Side chains at the interface of an antibody and a DUF3775 protein

A tryptophan on one helix of the target, a DUF3775 domain-containing protein from Alphaproteobacteria, meets the heavy CDR-H3 loop of an antibody Fv, while a neighbouring target loop faces the light chain. The complexes described here are computer models, and every binding outcome is predicted from them rather than measured.

Target sequence: MLEISARKIAQVAMMGRELNRAEAELRAFIERMGEDEQAELVAVMWIGRESFFAEDLVEAIATAKAEASTPCADYLIGTPHLSDHLENGLDALGISAEDVENDLM

Starting antibody: VH: EVQLVQSGAEVKKPGASVKVSCKASGYTFTDYYMHWVRQAPGQGLEWIGYIFPATGKTTYARKFQGRVTMTADTSTSTVYMELSSLRSEDTAVYYCARFGLFLPDAFDYWGQGTLVTVSS VL: DVQVTQSPSSLSASVGDRVTITCRSSQSRPYPNSKDHLSWYLHKPGKAPQLLIYEVSNRFSGVPDRFSGSGSGTDFTLTISSLQPEDFATYYCQQALKLRSTFGQGTKVEIK

Numbering runs sequentially along each chain. Antibody residues are marked heavy or light, and unmarked residues belong to the target. Each round modifies the parent sequence, meaning the best design so far.

Round 1. With heavy F52Y, heavy F102Y and light K98Y, we'd expect binding to be far stronger than the starting antibody's. In CDR-H3, heavy Tyr102 keeps a ring against Trp46 and Tyr75 and now reaches Val42 and Ala68. In CDR-L3, light Tyr98 retains the lysine's contacts and adds a hydrogen bond to Glu50. Heavy position 52 only grazes the target with either ring. Elsewhere, light Lys35 no longer sits near the similarly charged Arg49. The contributions cannot be separated, and all three replacements carry forward.

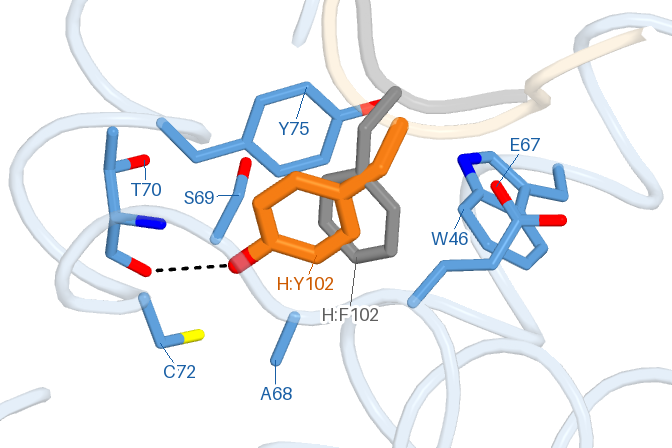
Heavy F102Y, with the old side chain gray, the new one orange, and target residues including Trp46, Glu67 and Tyr75 blue. The close-ups each come from a single predicted structure, whose polar contacts are dashed; the text goes by what most predictions agree on, which may be fewer bonds.

Round 2. Combining heavy Y32N, heavy Y33S and light L99T is predicted to weaken binding greatly. In the parent sequence, heavy Tyr32 rests on Glu67, heavy Tyr33 hydrogen-bonds to Glu59, and both heavy Tyr33 and light Leu99 lie against Phe52. Small polar side chains probably cover these surfaces poorly, but the variant cannot be placed reliably on the target, so its contacts are unknown.

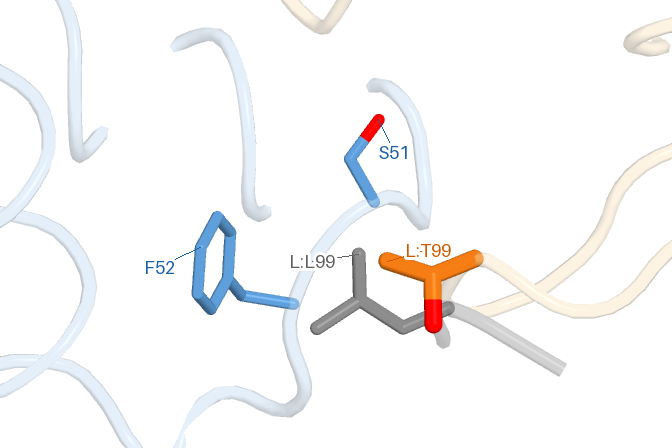
Light L99T, shown with target Ser51 and Phe52.

Round 3. The heavy P104A variant, set against the parent sequence, is a stronger predicted binder. The CDR-H3 proline has no lasting contact, and alanine only brushes Arg49. Meanwhile, light Asp36 switches its hydrogen bond from His81 to His85, and light Asn33 loses its bond to His81. These contacts hardly explain the gain, though removing proline's rigid ring may let the loop settle better. The alanine is kept.

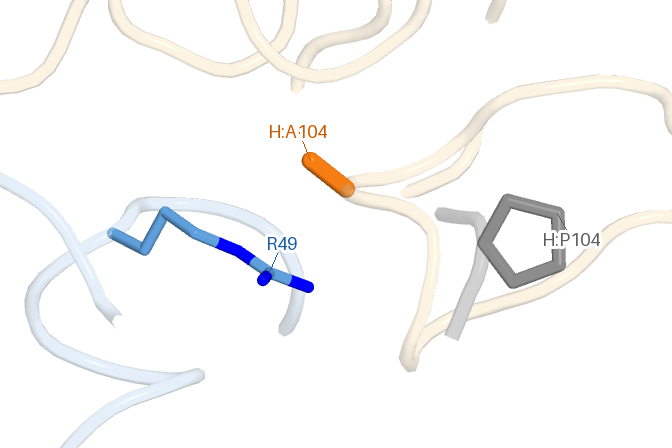
Heavy P104A near target Arg49, with the old binder superimposed on the new pose.

Round 4. The mutant with heavy Y32H, heavy L101F and light Y98G looks like a large step backward in the model. Both heavy replacements keep most of their contacts. Light Gly98 preserves the backbone hydrogen bond to Glu50 but gives up the side-chain bond and the packing across Glu50, Phe52 and Phe53. The missing ring is the likeliest cause, although it is not tested alone.

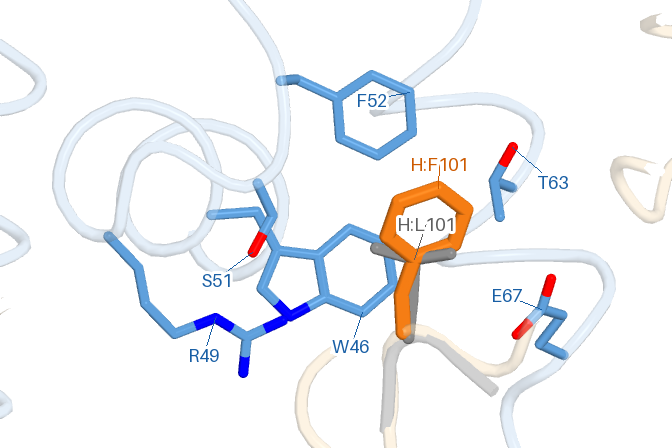
Heavy L101F among target Trp46, Ser51, Phe52 and Thr63.

Round 5. For the light L99D variant, we'd expect binding to be far weaker than the parent sequence's. This CDR-L3 leucine covers Phe52 while its backbone pairs with that of Ser51. Aspartate loses both interactions and merely skims Ser51 and Phe53, and heavy Tyr102 parts from Val42. A short, charged side chain that prefers water seems a poor partner for a phenyl ring.

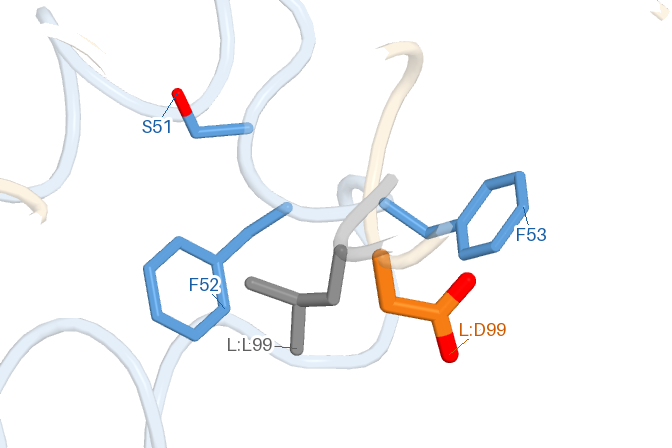
Light L99D beside target Ser51, Phe52 and Phe53.

Round 6. Together, heavy G100H, light K35N and light H37L strengthen predicted binding. Heavy His100 hydrogen-bonds to Glu67, which glycine scarcely reaches. In CDR-L1, light Leu37 settles against Arg49, whose long side chain offers nonpolar surface as well as charge. Light position 35 has no stable contact before or after. Either new interaction could outweigh the losses, which include light Tyr31's bond to Asp91. All three replacements join the parent sequence.

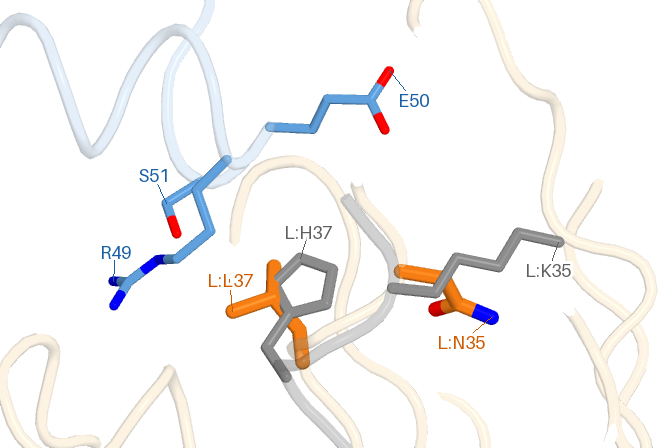
Light H37L and K35N with target Arg49, Glu50 and Ser51.

Round 7. The light D36S variant is computed to bind about as well as the parent sequence. Aspartate hydrogen-bonds to His81 and His85, whereas serine holds only His85. Neither the negative charge nor the His81 bond appears essential, but with nothing gained, the aspartate stays.

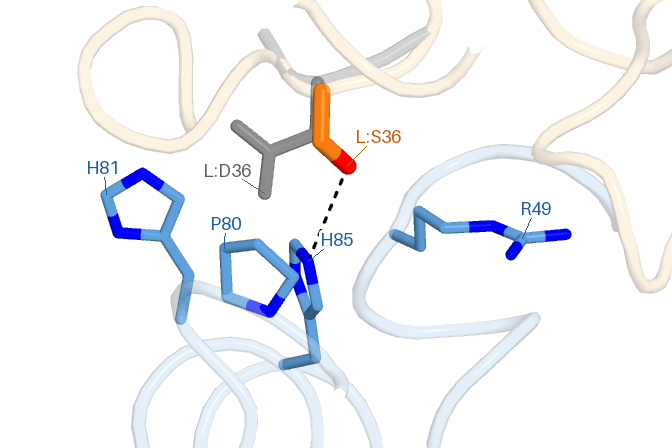
Light D36S near target Pro80, His81 and His85.

Round 8. The mutant with heavy K57R, heavy A104M and light P30N looks like a major setback for predicted binding. Heavy Arg57 keeps the salt bridge to Glu59, heavy Met104 finds no steady partner, and light Asn30 gains a backbone bond to Glu50. Along CDR-H3, heavy His100 loses Glu67, and heavy Leu101 loses Thr63 and its backbone bond to Arg49. This rearrangement may cost more than new contacts at heavy positions 102 and 103 return.

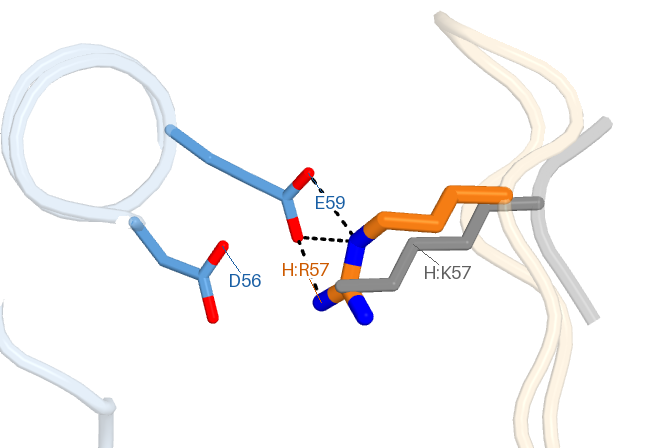
Heavy K57R with target Asp56 and Glu59.

Round 9. For the heavy L101Y variant, we'd expect weaker binding than the parent sequence's. Tyrosine retains leucine's contacts with Trp46, Phe52, Thr63 and Glu67, and adds Ser51. However, heavy Tyr33 and light Leu99 both come off Phe52, and the latter loses its backbone bond to Ser51. The long, hydroxyl-tipped ring may fit poorly in this shared, largely nonpolar space.

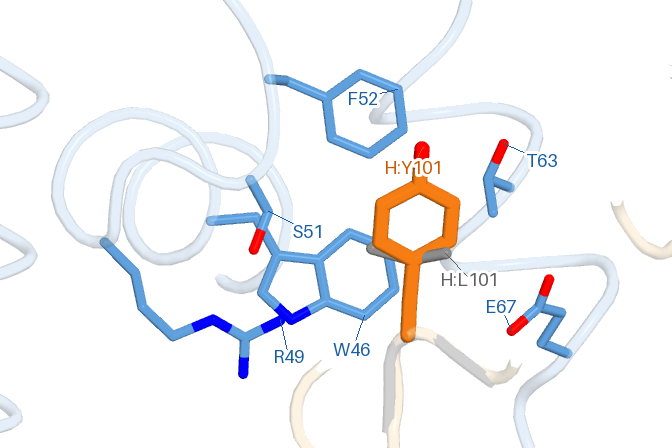
Heavy L101Y among target Trp46, Ser51, Phe52 and Thr63.

Round 10. Light Y31S leaves predicted binding essentially unchanged. The CDR-L1 tyrosine lies against Glu50 and Asn88, while serine only grazes Asn88. Light Arg29 picks up packing on Glu50, which may compensate, or the ring may simply contribute little. The parent sequence keeps its tyrosine.

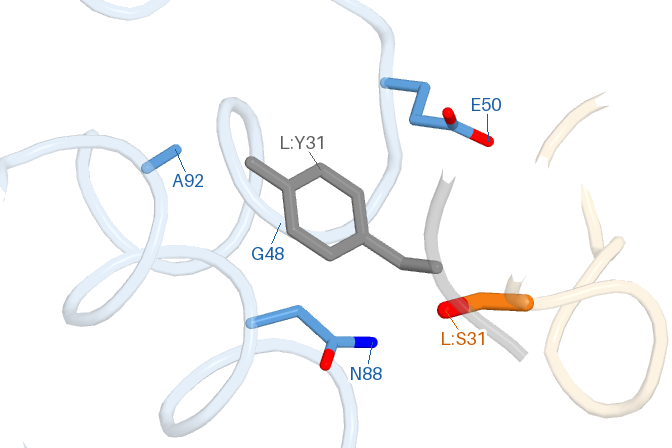
Light Y31S near target Glu50, Asn88 and Ala92.

Round 11. The variant with heavy Y102M, light P30R and light E55F is a weaker predicted binder than the parent sequence. Heavy Met102 still meets Trp46 and Tyr75 but loses Val42 and Ala64, including tyrosine's hydrogen bond to the Ala64 backbone. Light Arg30 gains a salt bridge to Asp91, and light Phe55 extends its packing from Pro80 to Thr79. One reading is that these additions cannot repay the loss of a well-seated ring.

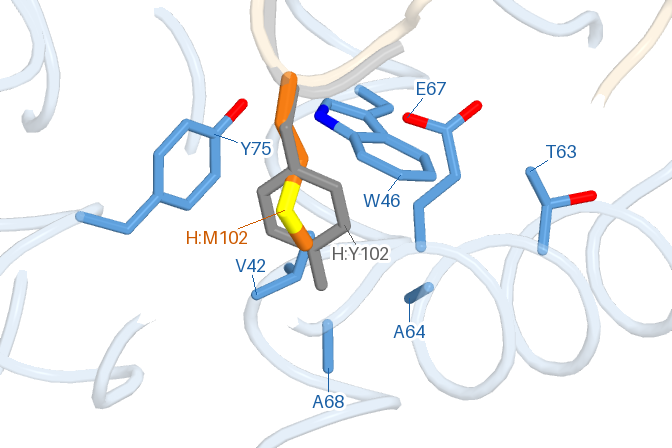
Heavy Y102M among target Val42, Trp46, Ala64 and Tyr75.

Round 12. The mutant with heavy Y33F, heavy L101F and light Y98F honestly looks like a wash in the model. Heavy Phe33 and light Phe98 lose their hydroxyl bonds to Glu59 and Glu50, respectively, but pack against those residues. Heavy Phe101 keeps leucine's contacts, and heavy Lys57 gains a salt bridge to Asp56. Light Leu99 loses Ser51 and Phe52, as in round 9, so that loss alone need not be costly. The parent sequence stands.

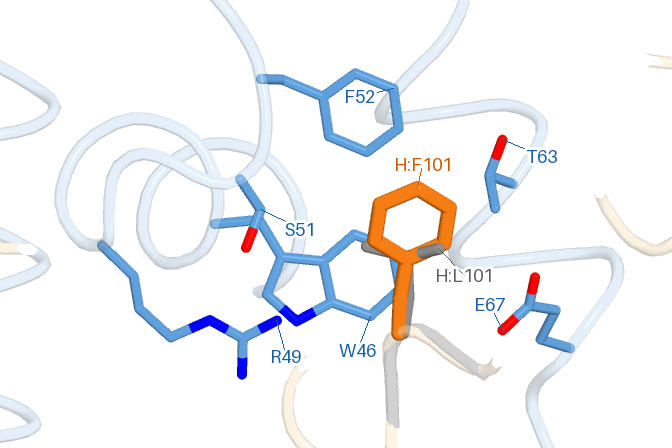
Heavy L101F with target Trp46, Arg49, Phe52 and Glu67.

Round 13. For the heavy Y32F variant, we'd expect binding on par with the parent sequence's. Either ring at this CDR-H1 position rests on Glu67, suggesting that the hydroxyl adds little. The replacement is not adopted.

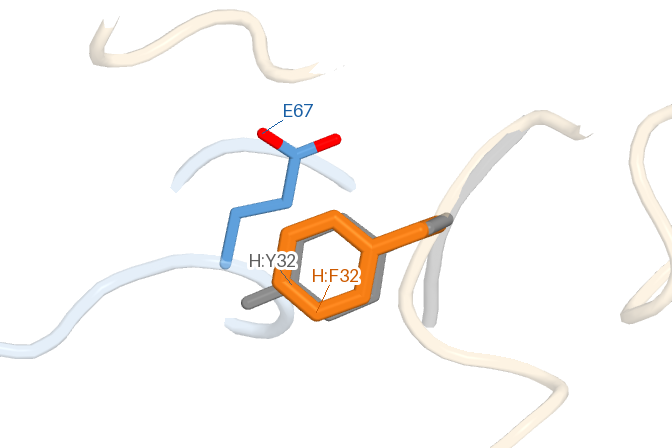
Heavy Y32F beside target Glu67.

Round 14. Combining heavy Y32V, heavy Y102R and light L97F weakens modelled binding. Heavy Val32 still contacts Glu67, while light Phe97 has less hold on Glu50 than leucine does. Heavy Arg102 bonds to the backbones of Ala64 and Glu67 but abandons Val42, Trp46 and Ala68, and its CDR-H3 neighbours lose their bonds to Glu67. Polar contacts probably cannot substitute for aromatic packing here, though the other replacements may share the blame.

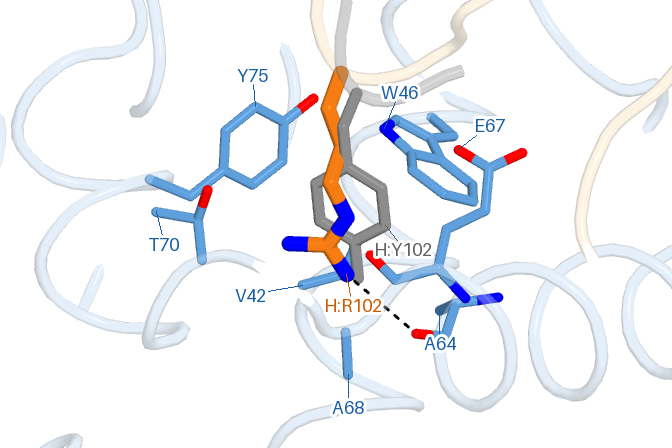
Heavy Y102R with target Trp46, Ala64, Glu67 and Tyr75.

Round 15. The variant with heavy Y33E, light S34R and light L37W, set against the parent sequence, is a weaker predicted binder. Heavy Glu33 gives up the Phe52 packing and the Glu59 hydrogen bond, and brings negative charge close to Glu59 and Glu67. Light Arg34 reaches His81, light Trp37 stays on Arg49, and light Asp36 loses His85. Repulsion among the glutamates is a plausible cause, but it is not isolated.

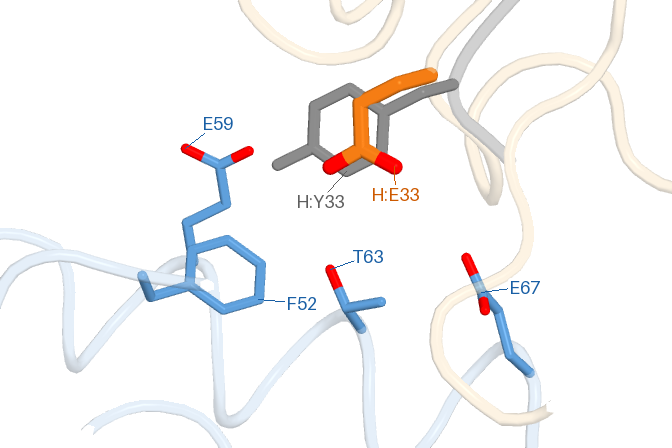
Heavy Y33E near target Phe52, Glu59 and Glu67.

Round 16. The mutant with light P30L, Y31T and L97F looks like neither a gain nor a loss in predicted binding. Light Thr31 and light Phe97 surrender most of the contact their predecessors make, while light Leu30 newly leans on Glu50. Packing around this glutamate seems able to shift between residues at little cost. None of the replacements is kept.

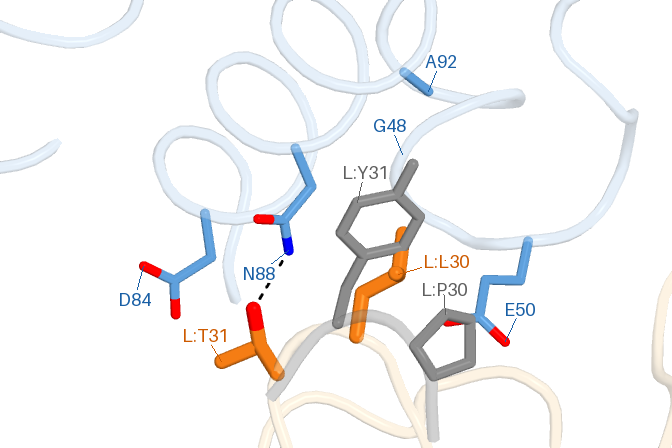
Light Y31T and P30L with target Glu50, Asp84 and Asn88.

Round 17. With heavy L101Y, light N33H and light S34L, we'd expect weaker binding than the parent sequence's. Both light positions remain in glancing contact around Asp84 and His85. Heavy Tyr33 and light Leu99 again lose Phe52, mirroring round 9, where heavy L101Y alone lowers predicted binding. That replacement is therefore the probable cause.

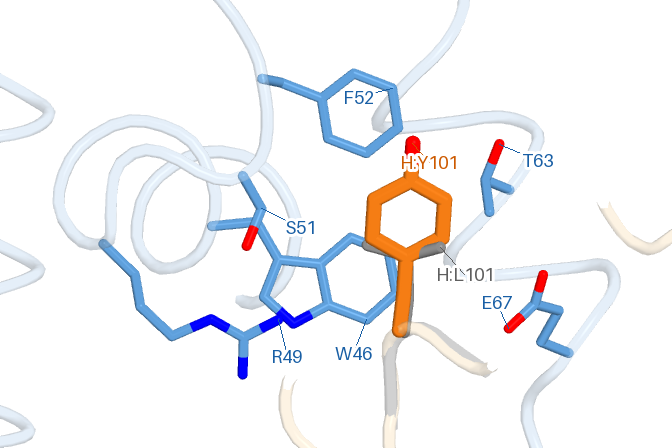
Heavy L101Y with target Trp46, Arg49, Phe52 and Glu67.

The best design overall comes from round 6 and is predicted to bind far better than the start. It carries heavy F52Y, G100H, F102Y and P104A, with light K35N, H37L and K98Y.

Final antibody: VH: EVQLVQSGAEVKKPGASVKVSCKASGYTFTDYYMHWVRQAPGQGLEWIGYIYPATGKTTYARKFQGRVTMTADTSTSTVYMELSSLRSEDTAVYYCARFHLYLADAFDYWGQGTLVTVSS VL: DVQVTQSPSSLSASVGDRVTITCRSSQSRPYPNSNDLLSWYLHKPGKAPQLLIYEVSNRFSGVPDRFSGSGSGTDFTLTISSLQPEDFATYYCQQALYLRSTFGQGTKVEIK

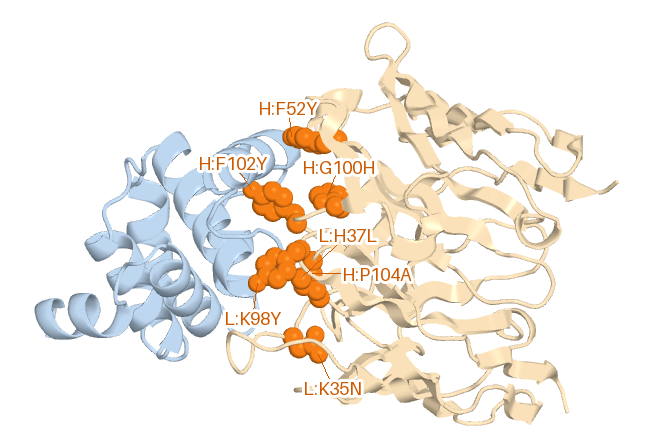
The final complex, with the target pale blue, the antibody pale orange, and side chains that differ from the start as orange spheres.

The predictions favor an interface carried by CDR-H3 and CDR-L3. Heavy position 102 suits a tyrosine that packs against Trp46 and Tyr75 and bonds to the Ala64 backbone. Heavy position 101 suits leucine, with phenylalanine tolerated in one combination. The target loop from Glu50 to Phe53 is best matched by an aromatic ring at light position 98 and leucine at light position 99, supported by a ring at heavy position 33. Alanine is preferred to proline at heavy position 104, and heavy His100 and light Leu37 are favored as part of a group. Light positions 31 and 36 accept serine, and heavy position 32 can spare its hydroxyl.

The clearest things to avoid are aspartate at light position 99 and tyrosine at heavy position 101. Combined replacements also argue, less directly, against glycine at light position 98, a flexible chain in place of the ring at heavy position 102, and a small or acidic residue at heavy position 33, beside the target's glutamates.